Mutating an antibody Fv against UPF0305 protein MK0666

The starting design was an antibody Fv that sat on MK0666, from Methanopyrus kandleri, mainly through its heavy-chain loops. All structures and binding outcomes here were computed, and none has experimental support.

Target sequence: MLRRDAWRQARFVHPRSYREKILRSLFFALTARINQMRRLDPEEYPEDPIEGYDRFLEIVREYAEDPDYDSPLLLLYESLSAAYAIFLRGEPVHPPGTEFPGVGKVRRTDDCYYCPIKERREDQPGSFCTLCPAEQDPEVVS

Starting design: VH: QITLKESGPTLVKPTQTLTLTCTVSGFLLIDYIVNWIRQPPGKALEWLGVINDDGDKYYNAAFMSRLTITKDNSKNQVVLTMNNMDPVDTATYYCARQHANKARRFLLYWGQGTLVTVSS VL: DIQMTQSPSSLSASVGDRVTITCKASQDINKKLAWYQQKPGKAPKLLIYDASRRATGVPDRFSGSGYGTDFTFTISSLQPEDIATYFCQQYLNSHVTFGQGTKLEIK

Predicted starting complex, target first:
Amino acid sequence: MLRRDAWRQARFVHPRSYREKILRSLFFALTARINQMRRLDPEEYPEDPIEGYDRFLEIVREYAEDPDYDSPLLLLYESLSAAYAIFLRGEPVHPPGTEFPGVGKVRRTDDCYYCPIKERREDQPGSFCTLCPAEQDPEVVS
Amino acid sequence: QITLKESGPTLVKPTQTLTLTCTVSGFLLIDYIVNWIRQPPGKALEWLGVINDDGDKYYNAAFMSRLTITKDNSKNQVVLTMNNMDPVDTATYYCARQHANKARRFLLYWGQGTLVTVSS
Amino acid sequence: DIQMTQSPSSLSASVGDRVTITCKASQDINKKLAWYQQKPGKAPKLLIYDASRRATGVPDRFSGSGYGTDFTFTISSLQPEDIATYFCQQYLNSHVTFGQGTKLEIK
């Protein structure tokens, strides 16, 4: 259901499939975020320390220590995308419109983001949900 | 160099529609968030609304029935339209660029402002 | 709406004086408060954000503090170029609001 689980399954599937579509979507989202990061004005971010950065590094380490995980390059891209979303833009780790089959999708109303899986996932090792700006979607029972 | 500049100054009559264009330079509208704020003479600043980098819009509830904000990313323009103007709408109008983090709704770069006068 | 009550409404001080301006929010806004300087006929300029952080290029005589509902802005040693009106602004939610301002004059 989560990005990591879908990524693990997709890496072992080569034909046109639901899993391949998800992996391609994640890759394009990561690339778009990296390109936007290069255009941001670094002078808007003079502060030191960055709130939440120590917890972010702990999550990355937990993610890297998952025995089912074996792609350092994808870990790097996912971690950079999450850091960009959380610290630079104040955006959900999973973009609005991201679907979690059988559960719901990430949505935005006014200036608030809602995630269908936050309560299910925030206590799991390697989950960025505790740092994610999105709140649990109240219309989705965890 | 980051700049924002409002069109005008503008004289309008009561009931007419105001159209202000904010032209931006030094950044892309696909990356940044622009707000409209006004300041009646001798009074506090009043937030009117915002258009996000992705084009989503949010308006002050007091104005949303007569306020529209649009943008053209390729022309570097953000446009404020306000219908049914009244003499109480006389103010200096500003466009301003928000911090890139969407939770930080403070305004780093401001236009010089444009006076809008509404009178018979 | 979150109301911002600013005091005093006007203030006269001498060069070198310590100046203090306060801002009170009608509800808890955490640290989501900014301070602006506005000189006559000019747009506001951001000085302080997140209650206490100086914006880039802002002299260190300007400072801010506070959390929750009570916030303070200080000029440690007033300079002649500091003649302006100073505003607070909350940004807890999408409908940001501003204080009425404090007009600062130098004797």
């Amino acid at each position: 259901m989560l990005r990591r689980d879908a990524w693990r399954q997709a890496r072992f599937v080569h034909p046109r499939s639901y899993r391949e579509k998800i992996l391609r979507s994640l890759f394009f989202a990561l690339t778009a975020r990296i390109n936007q990061m290069r255009r941001l004005d670094p002078e808007e971010y003079p502060e030191d320390p960055i709130e939440g950065y120590d917890r972010f590094l702990e999550i990355v380490r937990e993610y890297a220590e998952d025995p089912d995980y074996d792609s350092p390059l994808l870990l790097l891209y996912e971690s950079l995308s999450a850091a960009y979303a959380i610290f630079l833009r104040g955006e959900p780790v999973h973009p609005p419109g991201t679907e979690f089959p059988g559960v719901g999708k990430v949505r935005r109303t006014d200036d608030c983001y809602y995630c269908p899986i936050k309560e299910r996932r925030e206590d799991q090792p390697g989950s960025f949900c505790t740092l994610c700006p999105a709140e649990q979607d109240p219309e989705v029972v965890s | 160099q980051i700049t924002l500049k409002e069109s005008g100054p503008t004289l309008v009559k009561p009931t007419q529609t105001l159209t202000l264009t904010c032209t931006v330079s030094g950044f892309l509208l696909i990356d940044y968030i622009v707000n409209w704020i006004r300041q009646p003479p001798g009074k506090a600043l009043e937030w009117l609304g915002v258009i996000n980098d992705d084009g989503d819009k949010y308006y002050n509830a007091a104005f949303m029935s007569r306020l529209t904000i649009t943008k053209d990313n390729s022309k570097n323009q953000v446009v404020l339209t306000m219908n049914n103007m009244d003499p109480v709408d006389t103010a200096t109008y500003y466009c301003a660029r928000q911090h890139a983090n969407k939770a930080r709704r403070f305004l780093l770069y401001w236009g010089q402002g444009t006076l809008v006068t509404v009178s018979s | 709406d979150i109301q911002m009550t600013q005091s005093p409404s006007s203030l006269s001080a001498s060069v070198g004086d310590r100046v203090t301006i306060t801002c009170k929010a009608s509800q808890d806004i955490n640290k989501k408060l900014a301070w602006y300087q506005q000189k006559p006929g000019k747009a506001p300029k951001l000085l302080i954000y997140d209650a206490s952080r100086r914006a880039t290029g802002v002299p260190d005589r300007f400072s801010g503090s506070g959390y929750g509902t009570d916030f303070t802005f200080t000029i440690s040693s007033l300079q002649p170029e500091d003649i302006a009106t100073y505003f607070c602004q909350q940004y807890l939610n999408s409908h940001v609001t501003f204080g009425q301002g404090t007009k600062l004059e130098i004797k």

Binder residues carry HC (heavy chain) or LC (light chain), and unprefixed residues belong to the target. Numbering is sequential along each chain rather than by an antibody scheme.

The interface was highly charged. HC Asp31 paired with Arg39, HC Asp53 with Arg89, and HC Asp54 and HC Asp56 with Arg108. In CDR-H3, HC His99 lay against Glu44 and Tyr45, while HC Asn101 and HC Lys102 hydrogen-bonded to the backbone of Phe87 through Arg89. HC Arg97, HC Arg104 and LC Lys31 met acidic residues between Asp41 and Glu51. Each trial was compared with its parent, the best design up to that point.

1. Given HC p.Asp56Asn/p.Asn101Lys/p.Lys102Pro, the model expected diminished binding. Salt bridges from HC Asp56 to Arg108 and HC Lys102 to Glu91 disappeared, along with backbone hydrogen bonds to Leu88 and Arg89. Proline has neither a charge nor a backbone NH, so it probably suited this site poorly.

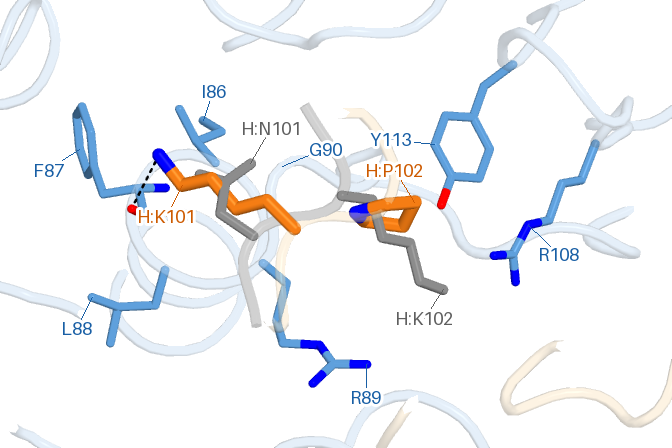
HC p.Asn101Lys/p.Lys102Pro near Leu88 and Arg89, with old side chains gray, new ones orange and target residues blue. Dashes in these pictures mark polar contacts in a single prediction; some don't hold up in repeat predictions, and the text doesn't count them.

2. Carrying HC p.Asn52Met/p.Asn101Met/p.Leu108Arg, the binder was predicted to bind less readily. HC Met101 still lay against Leu88 and Arg89 but lost asparagine's hydrogen bonds, and its neighbors lost backbone bonds too. HC Arg108 traded packing on Glu44 for a salt bridge to Glu43, while HC Met52 found no lasting partner.

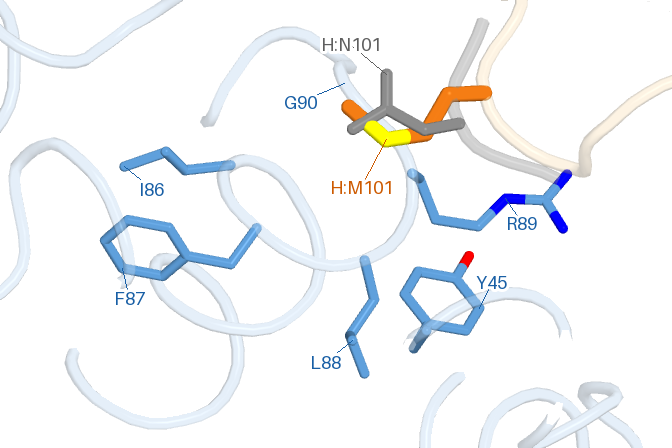
HC p.Asn101Met beside Phe87, Leu88 and Arg89.

3. Adding HC p.Asp56Trp/p.Ala100Gln/p.Asn101Glu was expected to make binding far weaker. The complex could not be placed reliably, so the new contacts were unknown. Tryptophan removed a charge partner for Arg108, and glutamate plausibly fitted badly beside the target's backbone carbonyls.

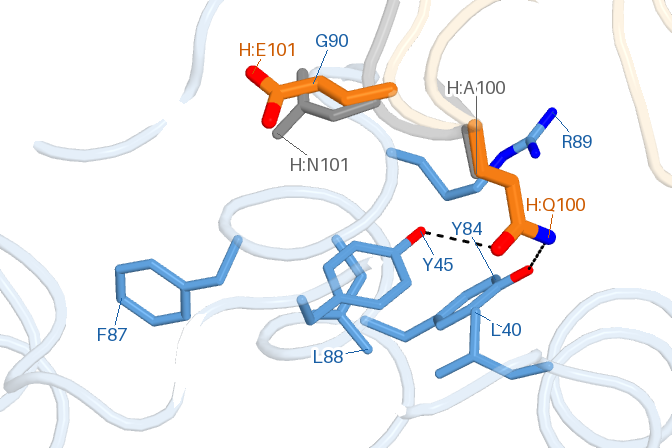
HC p.Ala100Gln/p.Asn101Glu with Tyr45, Phe87 and Arg89.

4. According to the prediction, the HC p.Ile30Thr/p.Lys102Pro variant bound far worse than the parent. No dependable pose emerged. HC Ile30 had only grazed Gln36 and Arg39, making the loss of lysine's bonds to Arg89 and Glu91 the likelier cause, though it was not isolated.

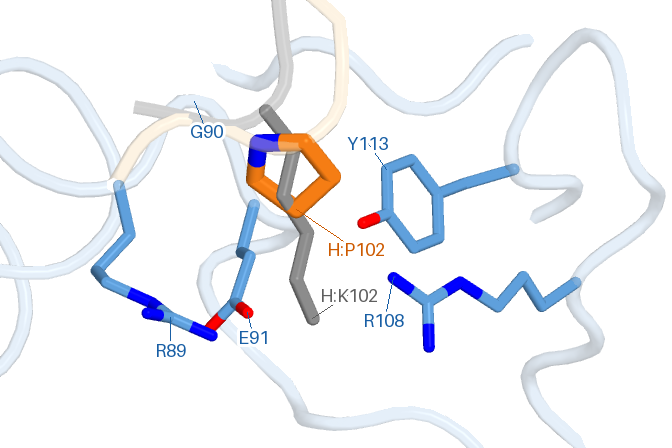
HC p.Lys102Pro with Arg89, Glu91 and Arg108.

5. HC p.Asp31Gln/p.Asn101Glu/p.Leu108Tyr appeared severely detrimental to predicted binding. The binder's placement became uncertain. The mutations removed the charge facing Arg39, put an acid where asparagine had bonded to Phe87, and enlarged the side chain against Glu44. Any of these could have contributed.

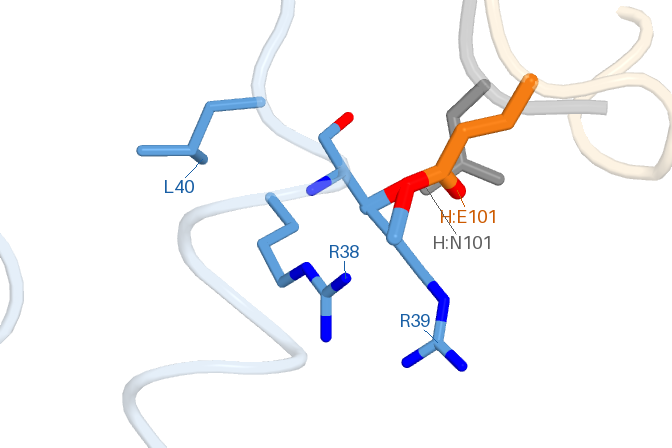
HC p.Asn101Glu, with the parent overlaid on the new pose, near Arg38, Arg39 and Leu40.

6. Given HC p.Ile33Leu/p.Asn52Trp and LC p.Asn30Ser, the model expected improved binding, and this became the parent. HC Trp52 rested against Arg108, where asparagine had made no stable contact. A broad aromatic ring suits arginine's flat, charged end, which may explain the gain, although the other two mutations could have acted indirectly. Elsewhere, LC Arg53 gained a salt bridge to Asp48 and HC Arg104 lost one to Glu47.

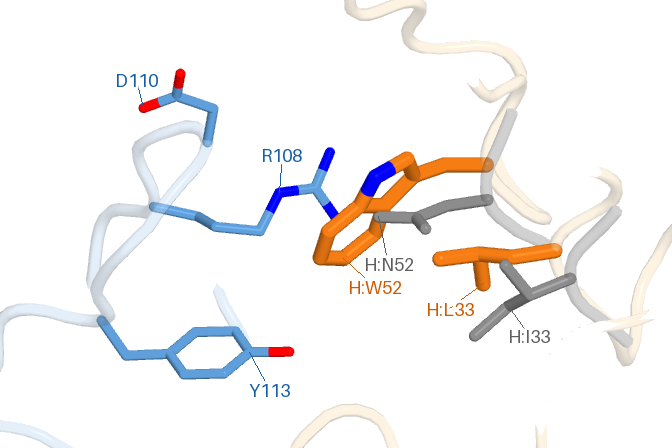
HC p.Ile33Leu/p.Asn52Trp with Arg108, Asp110 and Tyr113.

7. With HC p.Trp52Tyr and LC p.Val96Ile, the binder was predicted to bind about as before, so the parent stayed. Tyrosine kept the packing against Arg108, suggesting that either ring could serve here. Neither side chain at LC position 96 engaged the target steadily.

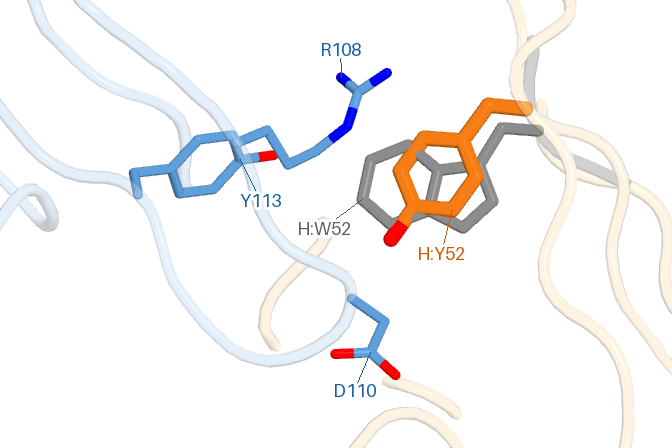
HC p.Trp52Tyr beside Arg108, Asp110 and Tyr113.

8. Adding HC p.Ala103Ser and the reversion LC p.Ser30Asn was expected to make binding slightly tighter, and both were carried forward. Neither position held a steady target contact before or after, and HC Ala100 lost a hydrogen bond to Arg89. The contacts did not explain this small gain.

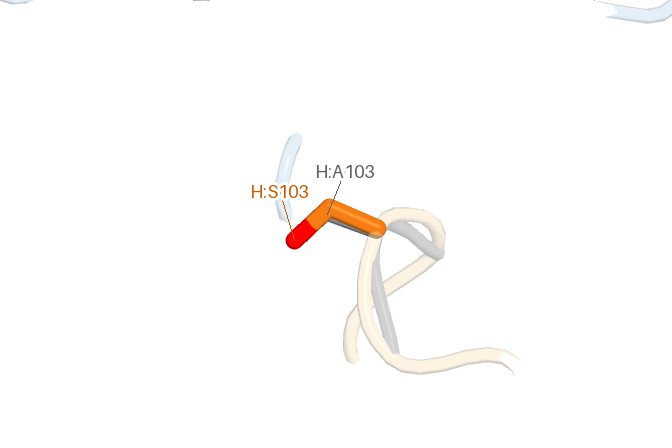
HC p.Ala103Ser, with no target residue close enough to draw.

9. According to the prediction, the HC p.Asp56Asn/p.Asn101Lys/p.Lys102Pro variant bound far worse than the updated parent. These were the mutations of trial 1, now yielding no trustworthy pose. The intervening changes apparently could not compensate for removing the partners of Arg108 and Glu91 and altering the CDR-H3 tip.

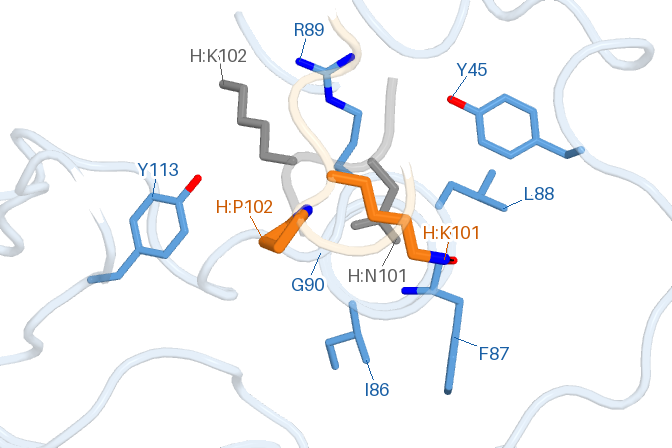
HC p.Asn101Lys/p.Lys102Pro with Phe87, Leu88 and Arg89.

10. HC p.Leu33Ala/p.Asp56Asn with LC p.Arg53Lys appeared detrimental to modelled binding. HC Asn56 hydrogen-bonded to the Asp110 backbone instead of pairing with Arg108, and LC Lys53 merely brushed Asp48, where arginine had formed a salt bridge. Losing these charge pairs probably hurt. HC position 33 still had no stable contact.

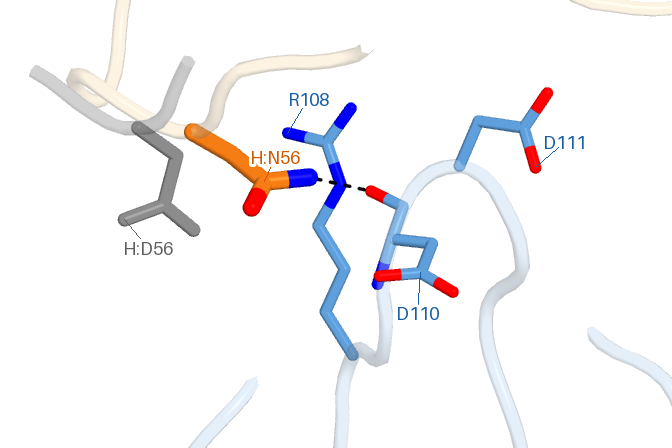
HC p.Asp56Asn near Arg108, Asp110 and Asp111.

11. Given HC p.Gln98Arg and LC p.Arg53Lys/p.Ala55Phe, the model expected improved binding, making this the parent. HC Arg98 formed a salt bridge to Asp111, whereas glutamine had only skimmed Glu44. LC Phe55 added packing against Glu44 and Pro46 that alanine had lacked, and LC Lys53 paired with Glu51 in place of Asp48. HC Trp52 and HC Tyr58 also reached Asp111. The credit could not be divided, and the same lysine had been part of a losing set in trial 10.

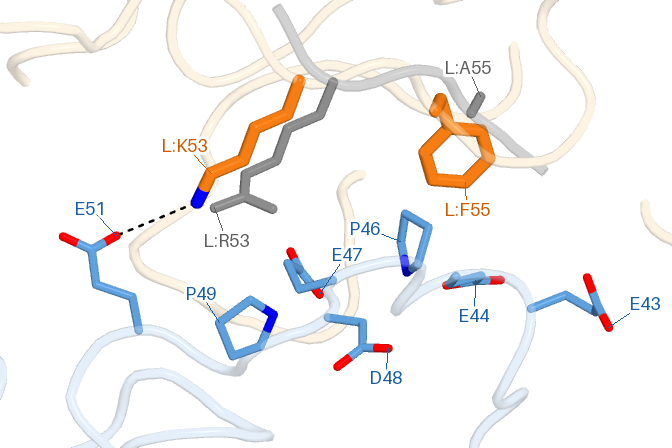
LC p.Arg53Lys/p.Ala55Phe with Glu44, Pro46, Asp48 and Glu51.

12. Carrying HC p.Trp52Tyr and LC p.Phe55Ala, the binder was predicted to bind less readily. Tyrosine retained Arg108 and Asp111 but lost Tyr113. Alanine gave up Glu44 and Pro46, and LC Tyr49 lost contacts with Pro46 and Glu47. Since tyrosine was tolerated in trial 7, removing phenylalanine seemed the likelier cause, though tryptophan may have mattered more in this parent.

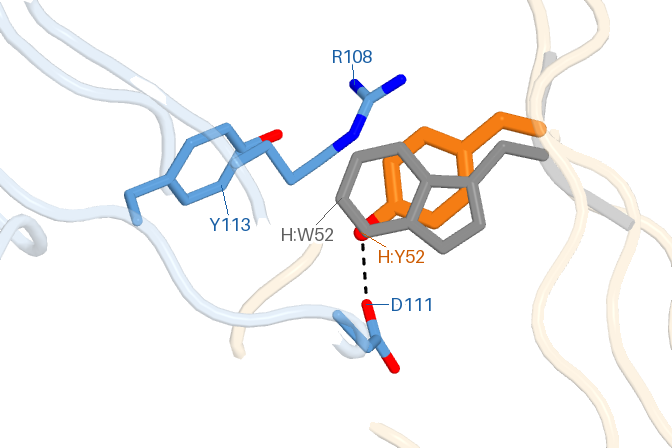
HC p.Trp52Tyr with Arg108, Asp111 and Tyr113.

13. Adding HC p.Trp52Asp/p.Lys102Pro and LC p.Phe55Gln was expected to make binding far weaker. No reliable arrangement was found. Two contacting aromatic rings and the lysine facing Glu91 went at once, and the new aspartate may have repelled Asp111.

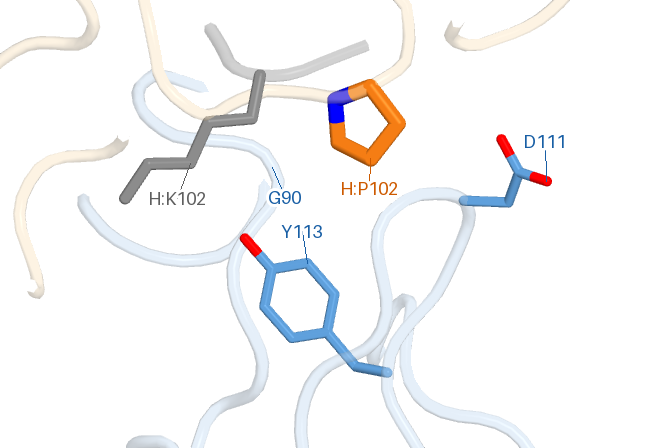
HC p.Lys102Pro, with the parent overlaid on the new pose, near Gly90, Asp111 and Tyr113.

14. According to the prediction, the HC p.Ile30Gln/p.His99Leu variant bound far worse than the parent. HC Leu99 still touched Glu44 but lost histidine's hydrogen bond to that backbone and its packing against Tyr45. HC Trp52 also let go of Asp111. HC position 30 remained peripheral, so the histidine replacement was the more plausible cause.

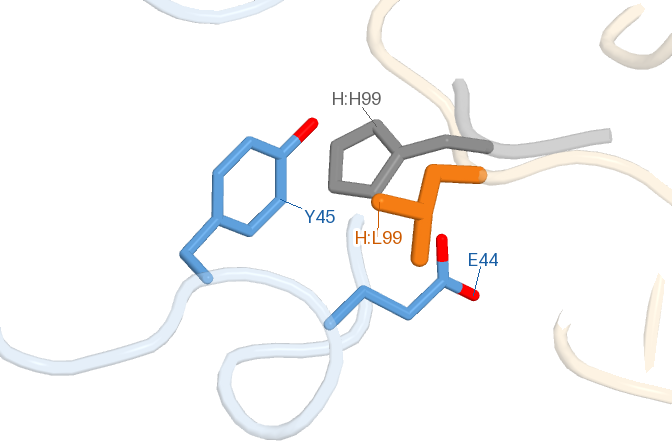
HC p.His99Leu beside Glu44 and Tyr45.

The best design came from trial 11 and carried HC p.Ile33Leu/p.Asn52Trp/p.Gln98Arg/p.Ala103Ser and LC p.Arg53Lys/p.Ala55Phe. Its interface was modelled confidently, and its predicted binding was far better than the starting design's.

Final design: VH: QITLKESGPTLVKPTQTLTLTCTVSGFLLIDYLVNWIRQPPGKALEWLGVIWDDGDKYYNAAFMSRLTITKDNSKNQVVLTMNNMDPVDTATYYCARRHANKSRRFLLYWGQGTLVTVSS VL: DIQMTQSPSSLSASVGDRVTITCKASQDINKKLAWYQQKPGKAPKLLIYDASKRFTGVPDRFSGSGYGTDFTFTISSLQPEDIATYFCQQYLNSHVTFGQGTKLEIK

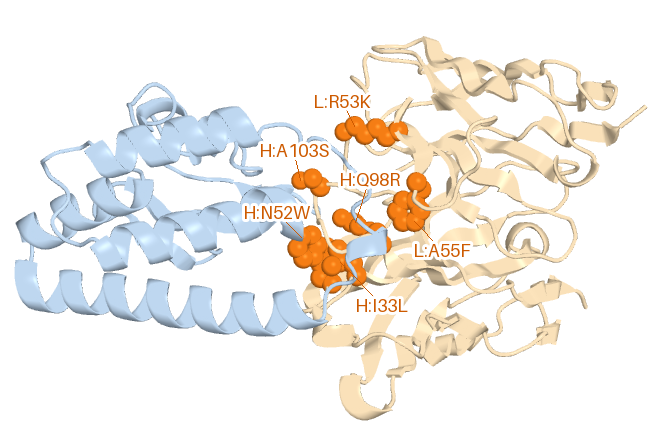
The final complex, with the target pale blue, the binder pale orange and side chains differing from the start as orange spheres.

Overall, the predictions favored matching charges patch by patch: acids at HC 31, 53, 54 and 56 facing the target's arginines, and bases at HC 97, 98, 102, 104 and 105 and LC 31 and 53 facing its carboxylates. They also favored aromatic rings at HC 52, against Arg108, and LC 55, against Glu44 and Pro46. HC His99, HC Asn101 and HC Lys102 looked worth preserving for their hydrogen bonds to the target's backbone. The changes to avoid, all tested only in combinations, were proline at HC 102, leucine at HC 99, longer side chains at HC 101 and loss of the negative charge at HC 56.